# Substitutions in an antibody Fv against Trinickia UDP-glucose 4-epimerase

The target was UDP-glucose 4-epimerase from Trinickia, possibly a single domain of it.

Target sequence: MALSGSIEGPGWHVSAHTASAPDGYACTVRVAHSGACGEFEHEFKHAVRHRVEREALLAALREGMMWIDHKMAQGFDF

Starting heavy (HC) and light (LC) variable domains, each numbered sequentially: VH: QVQLVQSGAEVKKPGSSVKVSCKASGGSYRFFSYEYSWVRQAPGQGLEWMGGIFIVLRLTNYAQKFQGRVTITADESTSTAYMELSSLRSEDTAVYYCARDSGKGALGVWGQGTTVTVSS VL: DIQMTQSPSSVSTSVGDRVTITCRASQDIYDVLAWYQQKPGKAPKLLIYDADELDSGVPSRFSGSGSGTDFTLTISTLQPEDFATYYCQQTLSDNPTFGGGTKVDIK

Modelled complex:
């Protein structure tokens, strides 16, 4: 069974969901931002596999939040 | 650098309840993206995992030994986790630690501990 | 629940000695095993995660090995500050249990 979770902030949203893989759990991350300069959405795979599903989800969410932080603070920084 | 600061020592009578707080500071909005655990240690004894909370999943897990007596909660607005233990007995006398997952599946950040003494 | 059996329960040893502590899981936990150091009156400190990965700032004299059910923490050349109690913990399951601990004392 897949796990999903999301975190909301001022004008942004990060969500993730897990999937089973031979060597653990993979996770897909979605990031979204809506503000005065427009909206964006982006989806990517969390590169690291985790043996523990809940760790995969939390790590993926943290990566999504880092992406939002860098995007909002510096525009094009990853 | 996140720090976990716990509430002060408590002296309790058998049959009562105790609620220990654990405030994360320096952690900004990342508080809810980590698992927080409660671990206790009776005098002269080893570490005993009691339970943990995954705030983002609104999921709590409890060790079977404490099921029904322990309640773990979190207040996201104050970045504070709580552990409440009810129906206290003398053998619940221990130091209670909160700890946070380091992002590596292990407890890398620990509070200073809260001594709870249960005596008549 | 997964039981973690740690041995020995204590060891008396000298500065400079090689110390080996073992931890056995009651079922396969792959490499999902952590080691902690605890000194009297202080909170535990993470040393090793995923069986063999040193946490940031941990001296290289500490090493971990093993997978499956049998795990080992080694201190290659014991230093005065290494006298402490060491705990293993499996973190695979929803009830991440600790071993009983190994006290490393000065001889």
């Amino acid at each position: 069974m897949a796990l999903s979770g999301s975190i909301e902030g001022p004008g942004w949203h990060v969500s993730a969901h897990t999937a089973s893989a031979p060597d653990g759990y993979a996770c897909t991350v979605r990031v979204a931002h809506s503000g005065a300069c427009g909206e964006f959405e982006h989806e990517f795979k969390h590169a690291v596999r985790h043996r523990v599903e809940r760790e995969a989800l939390l790590a993926a969410l943290r990566e999504g939040m880092m992406w939002i932080d860098h995007k909002m603070a510096q525009g094009f920084d990853f | 650098q996140v720090q976990l600061v716990q509430s002060g020592a408590e002296v309790k009578k058998p049959g009562s309840s105790v609620k220990v707080s654990c405030k994360a500071s320096g952690g900004s909005y990342r508080f809810f993206s980590y698992e927080y655990s409660w671990v206790r240690q009776a005098p002269g004894q080893g570490l005993e995992w009691m339970g943990g909370i995954f705030i983002v999943l609104r999921l709590t897990n409890y060790a079977q030994k404490f099921q029904g007596r322990v309640t773990i909660t979190a207040d996201e607005s104050t970045s504070t986790a709580y552990m409440e233990l009810s129906s206290l007995r003398s053998e619940d006398t221990a130091v209670y630690y909160c700890a946070r997952d380091s992002g590596k599946g292990a407890l890398g950040v620990w509070g200073q501990g809260t001594t709870v003494t249960v005596s008549s | 629940d997964i039981q973690m059996t740690q041995s020995p329960s204590s060891v008396s040893t000298s500065v400079g000695d090689r110390v080996t502590i073992t931890c056995r899981a009651s079922q396969d936990i792959y490499d999902v095993l952590a080691w902690y150091q605890q000194k009297p009156g202080k909170a535990p400190k993470l040393l090793i995660y995923d069986a063999d990965e040193l946490d940031s700032g941990v001296p290289s004299r500490f090493s971990g090995s093993g997978s499956g059910t049998d795990f080992t923490l080694t201190i290659s050349t014991l230093q005065p500050e290494d006298f402490a109690t060491y705990y293993c913990q499996q973190t695979l399951s929803d009830n991440p249990t600790f071993g009983g601990g190994t006290k490393v004392d000065i001889k």

Every structure and every effect on binding described here was predicted by computation, not measured.

## Step 1: HC Phe32Ile + HC Ser33Tyr + LC Leu92Gly

This combination came out behind the starting design in the prediction. HC Phe32 had rested against target Ile7 and Met65, while HC Ser33 lay against target Arg62 and made a backbone hydrogen bond with it. LC Leu92 was peripheral. The variant could not be placed reliably, so crowding by tyrosine or lost aromatic surface were only possible explanations. The starting design remained the incumbent.

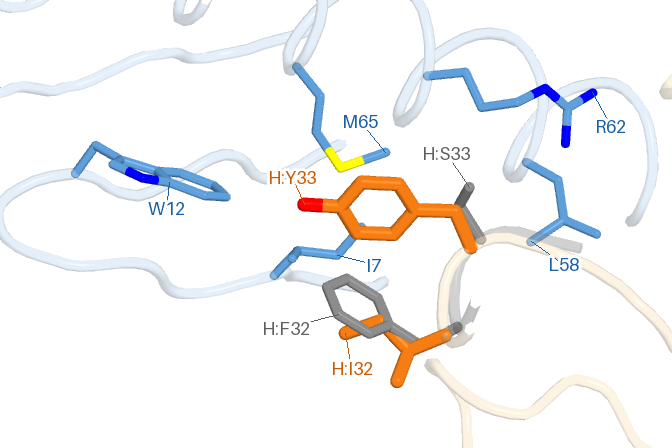
HC Ser33Tyr and Phe32Ile laid onto the earlier pose, with old side chains gray, new ones orange, and target Ile7, Trp12, Leu58, Arg62 and Met65 blue. The close-ups each come from a single predicted structure, whose polar contacts are dashed; the text goes by what most predictions agree on, which may be fewer bonds.

## Step 2: LC Thr91Ser

LC Thr91Ser scored level with the incumbent and was not kept. Threonine had only grazed target Val52 and Arg54, and serine did the same while also brushing Glu55. The methyl group apparently contributed little.

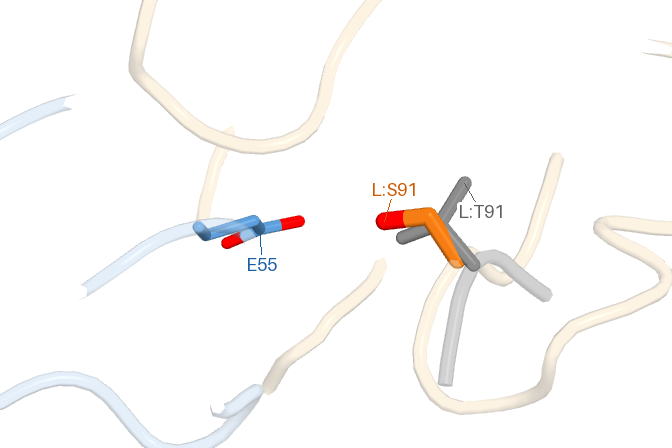
LC Thr91Ser near target Glu55.

## Step 3: HC Tyr34Gly + LC Tyr30Phe

The calculation disfavored this pair. Both tyrosines had lain against target arginines, HC Tyr34 on Arg62 and LC Tyr30 on Arg51, where aromatic rings can offer cation–π interactions. Glycine removed a whole ring and phenylalanine only a hydroxyl, making glycine the likelier culprit, but no dependable pose emerged to check this.

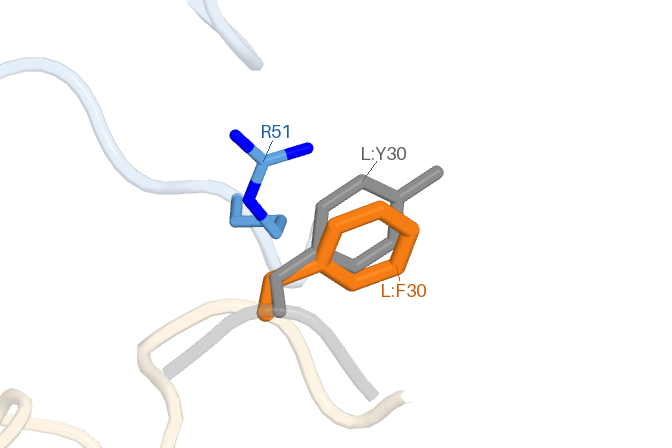
LC Tyr30Phe beside target Arg51.

## Step 4: HC Phe54His + HC Gly105Pro

With these substitutions the Fv was less likely to bind, by the model. HC Phe54 had covered target Arg54 and Leu58, and HC Gly105 had just reached target Glu55. Histidine may have been too polar for the leucine, or proline may have strained CDR-H3. The variant's placement was too uncertain to say.

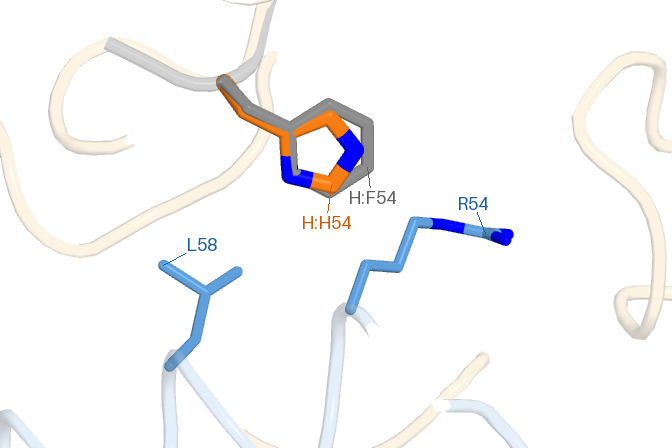
HC Phe54His with target Arg54 and Leu58.

## Step 5: HC Tyr34Asp + HC Phe54Tyr

This variant scored below the incumbent and yielded no trustworthy complex. Aspartate might in principle have paired with target Arg62, but it gave up the broad face of HC Tyr34. Meanwhile, tyrosine at HC 54 added a hydroxyl to a ring that had touched target Leu58. Either could have been costly.

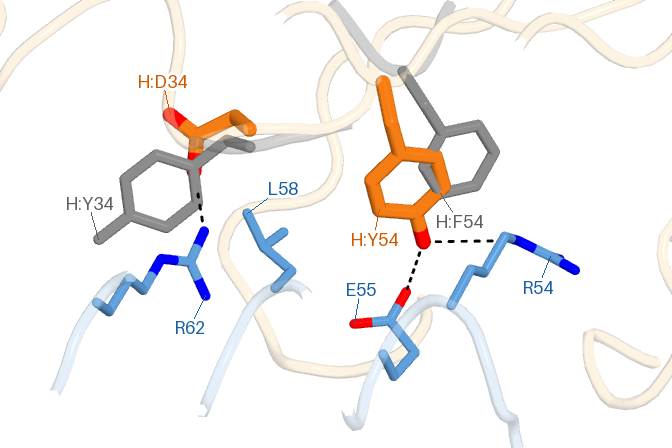
HC Phe54Tyr and Tyr34Asp with target Arg54, Glu55, Leu58 and Arg62.

## Step 6: HC Tyr29Asp + HC Phe32Trp + LC Leu92Pro

These substitutions came out behind in the prediction. HC Tyr29 had contacted target Met65 and Asp69, hydrogen bonding to the latter, so aspartate risked putting like charges together. Tryptophan demanded more room by target Ile7 and Met65, and proline constrained CDR-L3. Without a settled pose, these effects could not be separated.

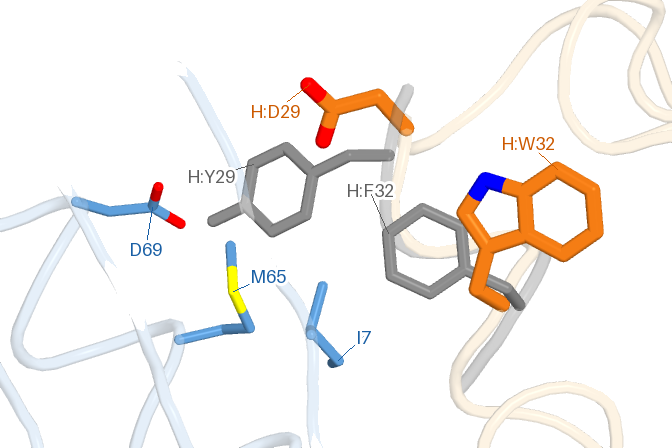
HC Phe32Trp and Tyr29Asp with target Ile7, Met65 and Asp69.

## Step 7: HC Tyr34Trp

HC Tyr34Trp was disfavored by the calculation, and here the substitution stood alone. The tyrosine's contact with target Arg62 gave way to an unreliable placement. Since tryptophan also suits arginine, aromatic character was evidently not enough, and the site probably required tyrosine's particular shape or its hydroxyl.

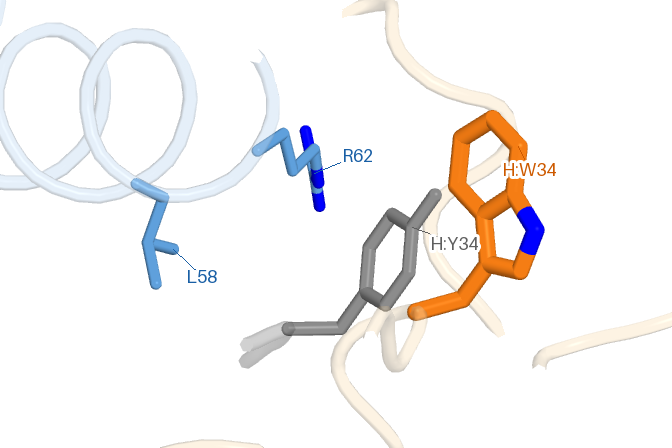
HC Tyr34Trp beside target Leu58 and Arg62.

## Step 8: HC Leu57Ile + HC Gly103Asp

This pair scored above the starting design and became the incumbent. HC Gly103 had scarcely reached target Arg62, whereas aspartate formed a salt bridge with it. At HC 57, leucine's firm contact with target Leu57 became a light touch of isoleucine on target Leu3, Ser4 and Leu57. The new charge pair was the more plausible source of the gain, although neither substitution was tested alone.

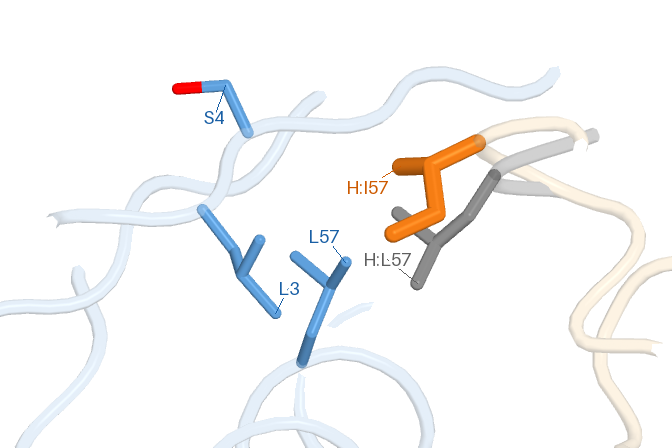
HC Leu57Ile near target Leu3, Ser4 and Leu57.

## Step 9: HC Phe54Tyr + HC Ile57Gln + LC Leu92Phe

The prediction put this variant far behind the new incumbent, with no credible docking. HC Phe54 had been lying against target Arg54, Leu57 and Leu58, with HC Ile57 at the edge of that patch. Both replacements brought polar groups toward the leucines, which may have hurt. LC Leu92 had made only glancing contacts, and the effect of phenylalanine there was unknown.

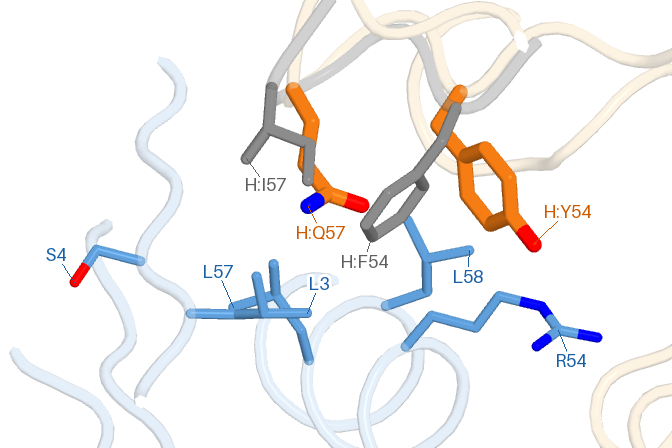
HC Phe54Tyr and Ile57Gln with target Leu3, Ser4, Arg54, Leu57 and Leu58.

## Step 10: HC Arg30Phe + HC Val56Gln + LC Asp94Val

By the model, this variant was much less likely to bind. In the incumbent, HC Arg30 lay against target Trp12, HC Val56 against target Gly5 and Leu61, and LC Asp94 paired with target Arg54. The substitutions put an amide at a nonpolar contact and removed the charge needed for that salt bridge. Both were plausible penalties, but the pose was undetermined.

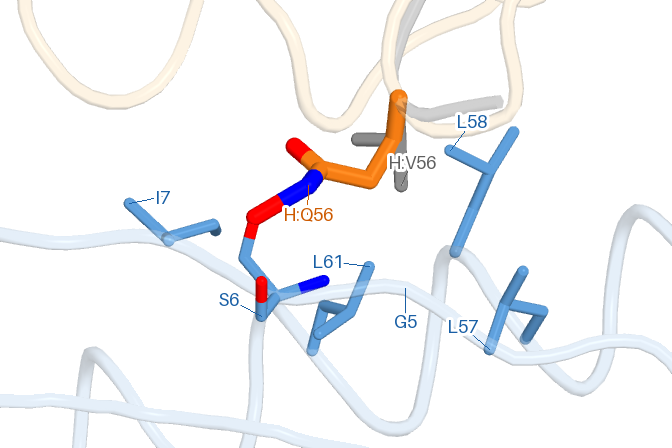
HC Val56Gln with target Gly5, Ser6, Ile7, Leu57, Leu58 and Leu61.

## Step 11: HC Tyr34Phe + HC Glu35Arg + LC Leu92Val

The calculation strongly disfavored this set and found no convincing orientation for it. HC Glu35 had formed a salt bridge with target Arg54, so arginine replaced an attraction with a likely repulsion. That was the obvious suspect, although HC Tyr34 also lost its hydroxyl beside target Arg62 and the peripheral LC Leu92 was shortened.

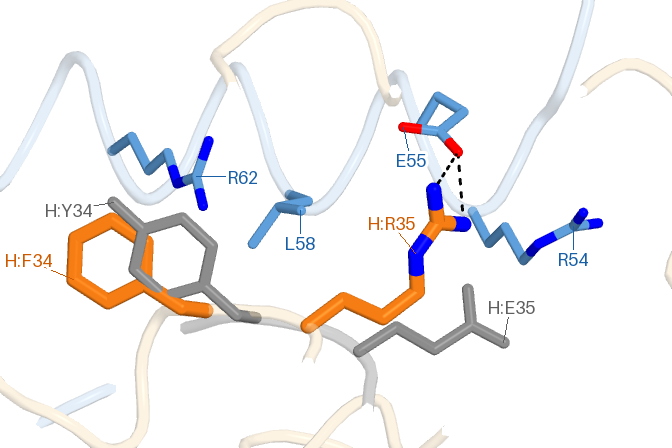
HC Glu35Arg and Tyr34Phe with target Arg54, Glu55, Leu58 and Arg62.

## Step 12: HC Ser33Leu + LC Leu92Tyr

This pair came out ahead in the prediction and was carried forward. HC Leu33 kept serine's backbone hydrogen bond and contact with target Arg62, and extended to target Ile7, Leu61 and Met65, apparently filling a hydrophobic space that serine had left open. LC Tyr92 settled against target Arg51, which leucine had only skimmed. Salt bridges also appeared from HC Arg30 to target Asp69 and from HC Asp101 to target Arg62. Either substitution, or both, could have supplied the gain.

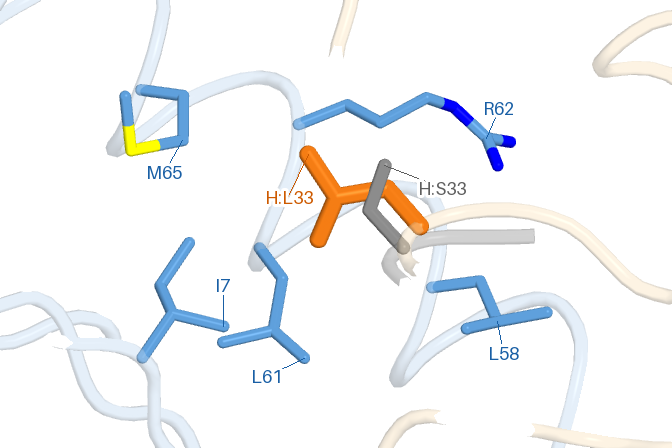
HC Ser33Leu among target Ile7, Leu58, Leu61, Arg62 and Met65.

## Step 13: HC Glu35Asp + HC Gly105Ser + LC Ser93Tyr

These substitutions scored below the incumbent. HC Asp35, presumably too short, lost glutamate's salt bridge to target Arg54, and LC Tyr93 lost serine's backbone hydrogen bond to the same arginine. HC Ser105 remained marginal. Elsewhere, HC Asp101 left target Arg62 and sat near the like-charged Glu55, and LC Val32 lost target Val52. A salt bridge gained between LC Asp31 and target Arg51 evidently did not compensate.

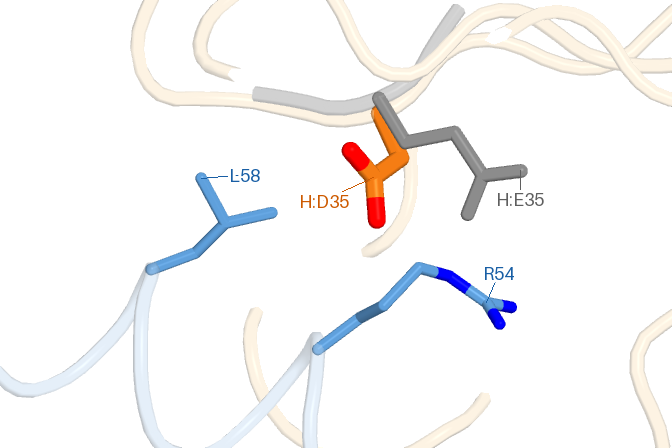
HC Glu35Asp near target Arg54 and Leu58.

## Step 14: LC Val32Leu + LC Asp94Gly

The model rated this variant less likely to bind. LC Val32 had contacted target Arg51 and Val52, while leucine kept only Arg51. LC Asp94 was by then only brushing target Arg54, as did glycine. HC Tyr29 gained contact with target Met65, but LC Tyr92 came off target Arg51 and HC Asp101 lost its bridge to target Arg62. A larger side chain or a looser loop may have shifted the fit.

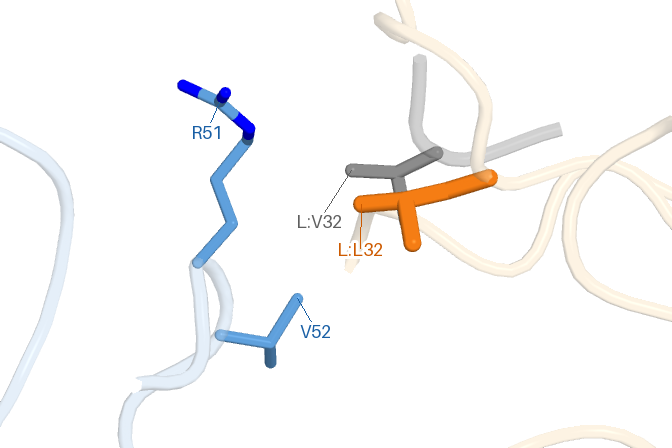
LC Val32Leu beside target Arg51 and Val52.

## Step 15: HC Leu33Tyr + HC Ile57Arg

This pair fell far behind in the prediction, and its position on the target was unresolved. Tyrosine may have been too bulky for the space HC Leu33 filled among target Ile7, Leu61, Arg62 and Met65, consistent with step 1. However, arginine also brought a charge to where HC Ile57 had grazed target Leu57 and the N-terminal residues, so tyrosine could not be singled out.

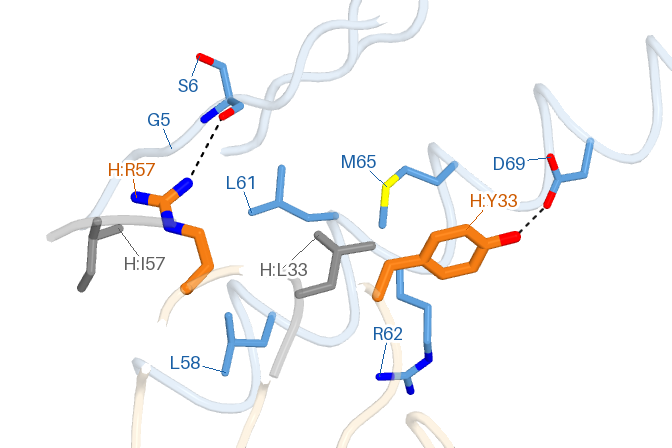
HC Leu33Tyr and Ile57Arg with target Gly5, Ser6, Leu58, Leu61, Arg62, Met65 and Asp69.

## Step 16: HC Phe54Ile

The calculation favored HC Phe54Ile, which became the incumbent. Isoleucine touched target Arg54 and Leu58 just as phenylalanine had, while LC Thr91 gained a backbone hydrogen bond to that arginine and HC Asp101 lost its bridge to target Arg62. The ring was therefore dispensable. A smaller nonpolar side chain perhaps let the surfaces seat better, in keeping with the poorer showing of variants carrying histidine or tyrosine here.

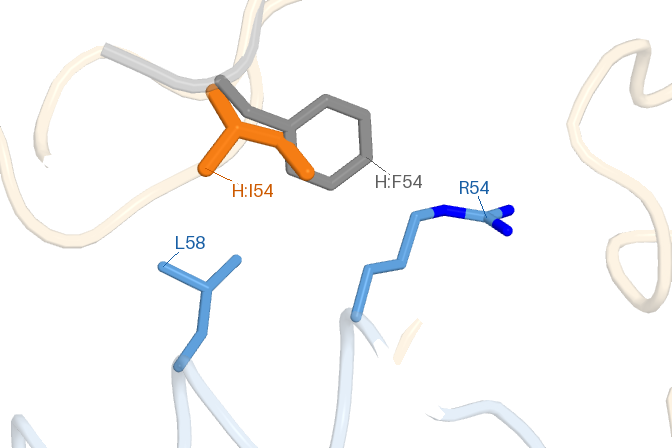
HC Phe54Ile against target Arg54 and Leu58.

## Step 17: HC Arg30His + HC Phe32Glu + LC Pro96Phe

This variant scored above the incumbent and replaced it. LC Phe96 lay against target Arg54, where proline had made no consistent contact. HC His30 stayed on target Met65 and exchanged arginine's salt bridge with target Asp69 for a hydrogen bond. HC Glu32 still touched target Ile7, presumably through its methylenes. The added ring was an attractive explanation, though unproven, and the contacts showed no clear advantage for either HC substitution.

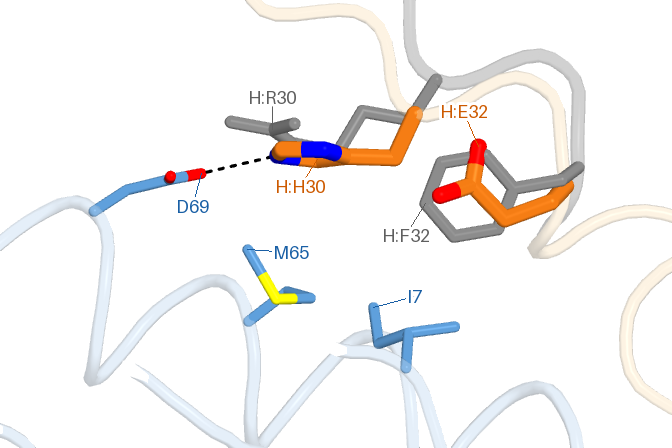
HC Arg30His and Phe32Glu with target Ile7, Met65 and Asp69.

## The final design

The step 17 design was the best of the run, scoring far above the start with a confidently predicted interface. It carried HC Arg30His + Phe32Glu + Ser33Leu + Phe54Ile + Leu57Ile + Gly103Asp and LC Leu92Tyr + Pro96Phe.

Final sequences: VH: QVQLVQSGAEVKKPGSSVKVSCKASGGSYHFELYEYSWVRQAPGQGLEWMGGIIIVIRLTNYAQKFQGRVTITADESTSTAYMELSSLRSEDTAVYYCARDSDKGALGVWGQGTTVTVSS VL: DIQMTQSPSSVSTSVGDRVTITCRASQDIYDVLAWYQQKPGKAPKLLIYDADELDSGVPSRFSGSGSGTDFTLTISTLQPEDFATYYCQQTYSDNFTFGGGTKVDIK

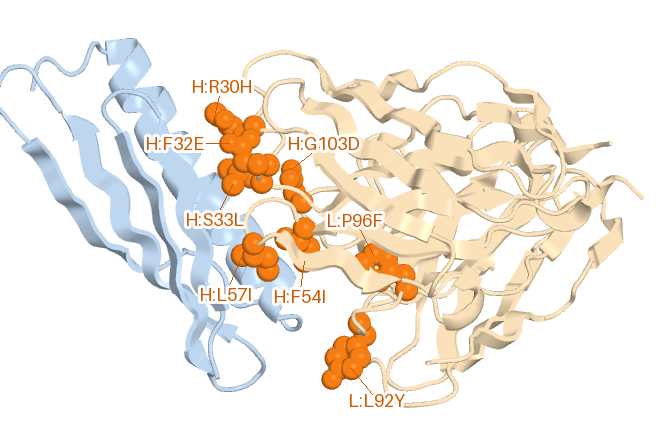
The final complex, with the target pale blue, the binder pale orange and side chains that differ from the start as orange spheres.

## What the predictions favored against this target

The predictions favored surrounding the target's arginines with acids and aromatic rings. Target Arg54 took salt bridges from HC Glu35 and LC Asp94, backbone hydrogen bonds from LC Thr91 and Ser93, and contact with LC Phe96. Target Arg62 paired with HC Asp101 and Asp103 and lay against HC Tyr34, while target Arg51 was covered by LC Tyr30, Val32 and Tyr92.

The nonpolar surface of target Ile7, Leu57, Leu58, Leu61 and Met65 was best met by moderately sized aliphatic side chains, namely HC Leu33, Ile54, Val56 and Ile57. At its edge, HC His30 supplied a hydrogen bond to target Asp69, and HC 32 tolerated glutamate.

The calculation disfavored variants that replaced HC Tyr34, shortened or reversed the charge of HC Glu35, put tyrosine at HC 33, or brought polar groups to HC 54, 56 or 57. Most of those warnings came from combined substitutions. The firmest single-position lessons were the predicted preferences for tyrosine over tryptophan at HC 34 and for isoleucine over phenylalanine at HC 54.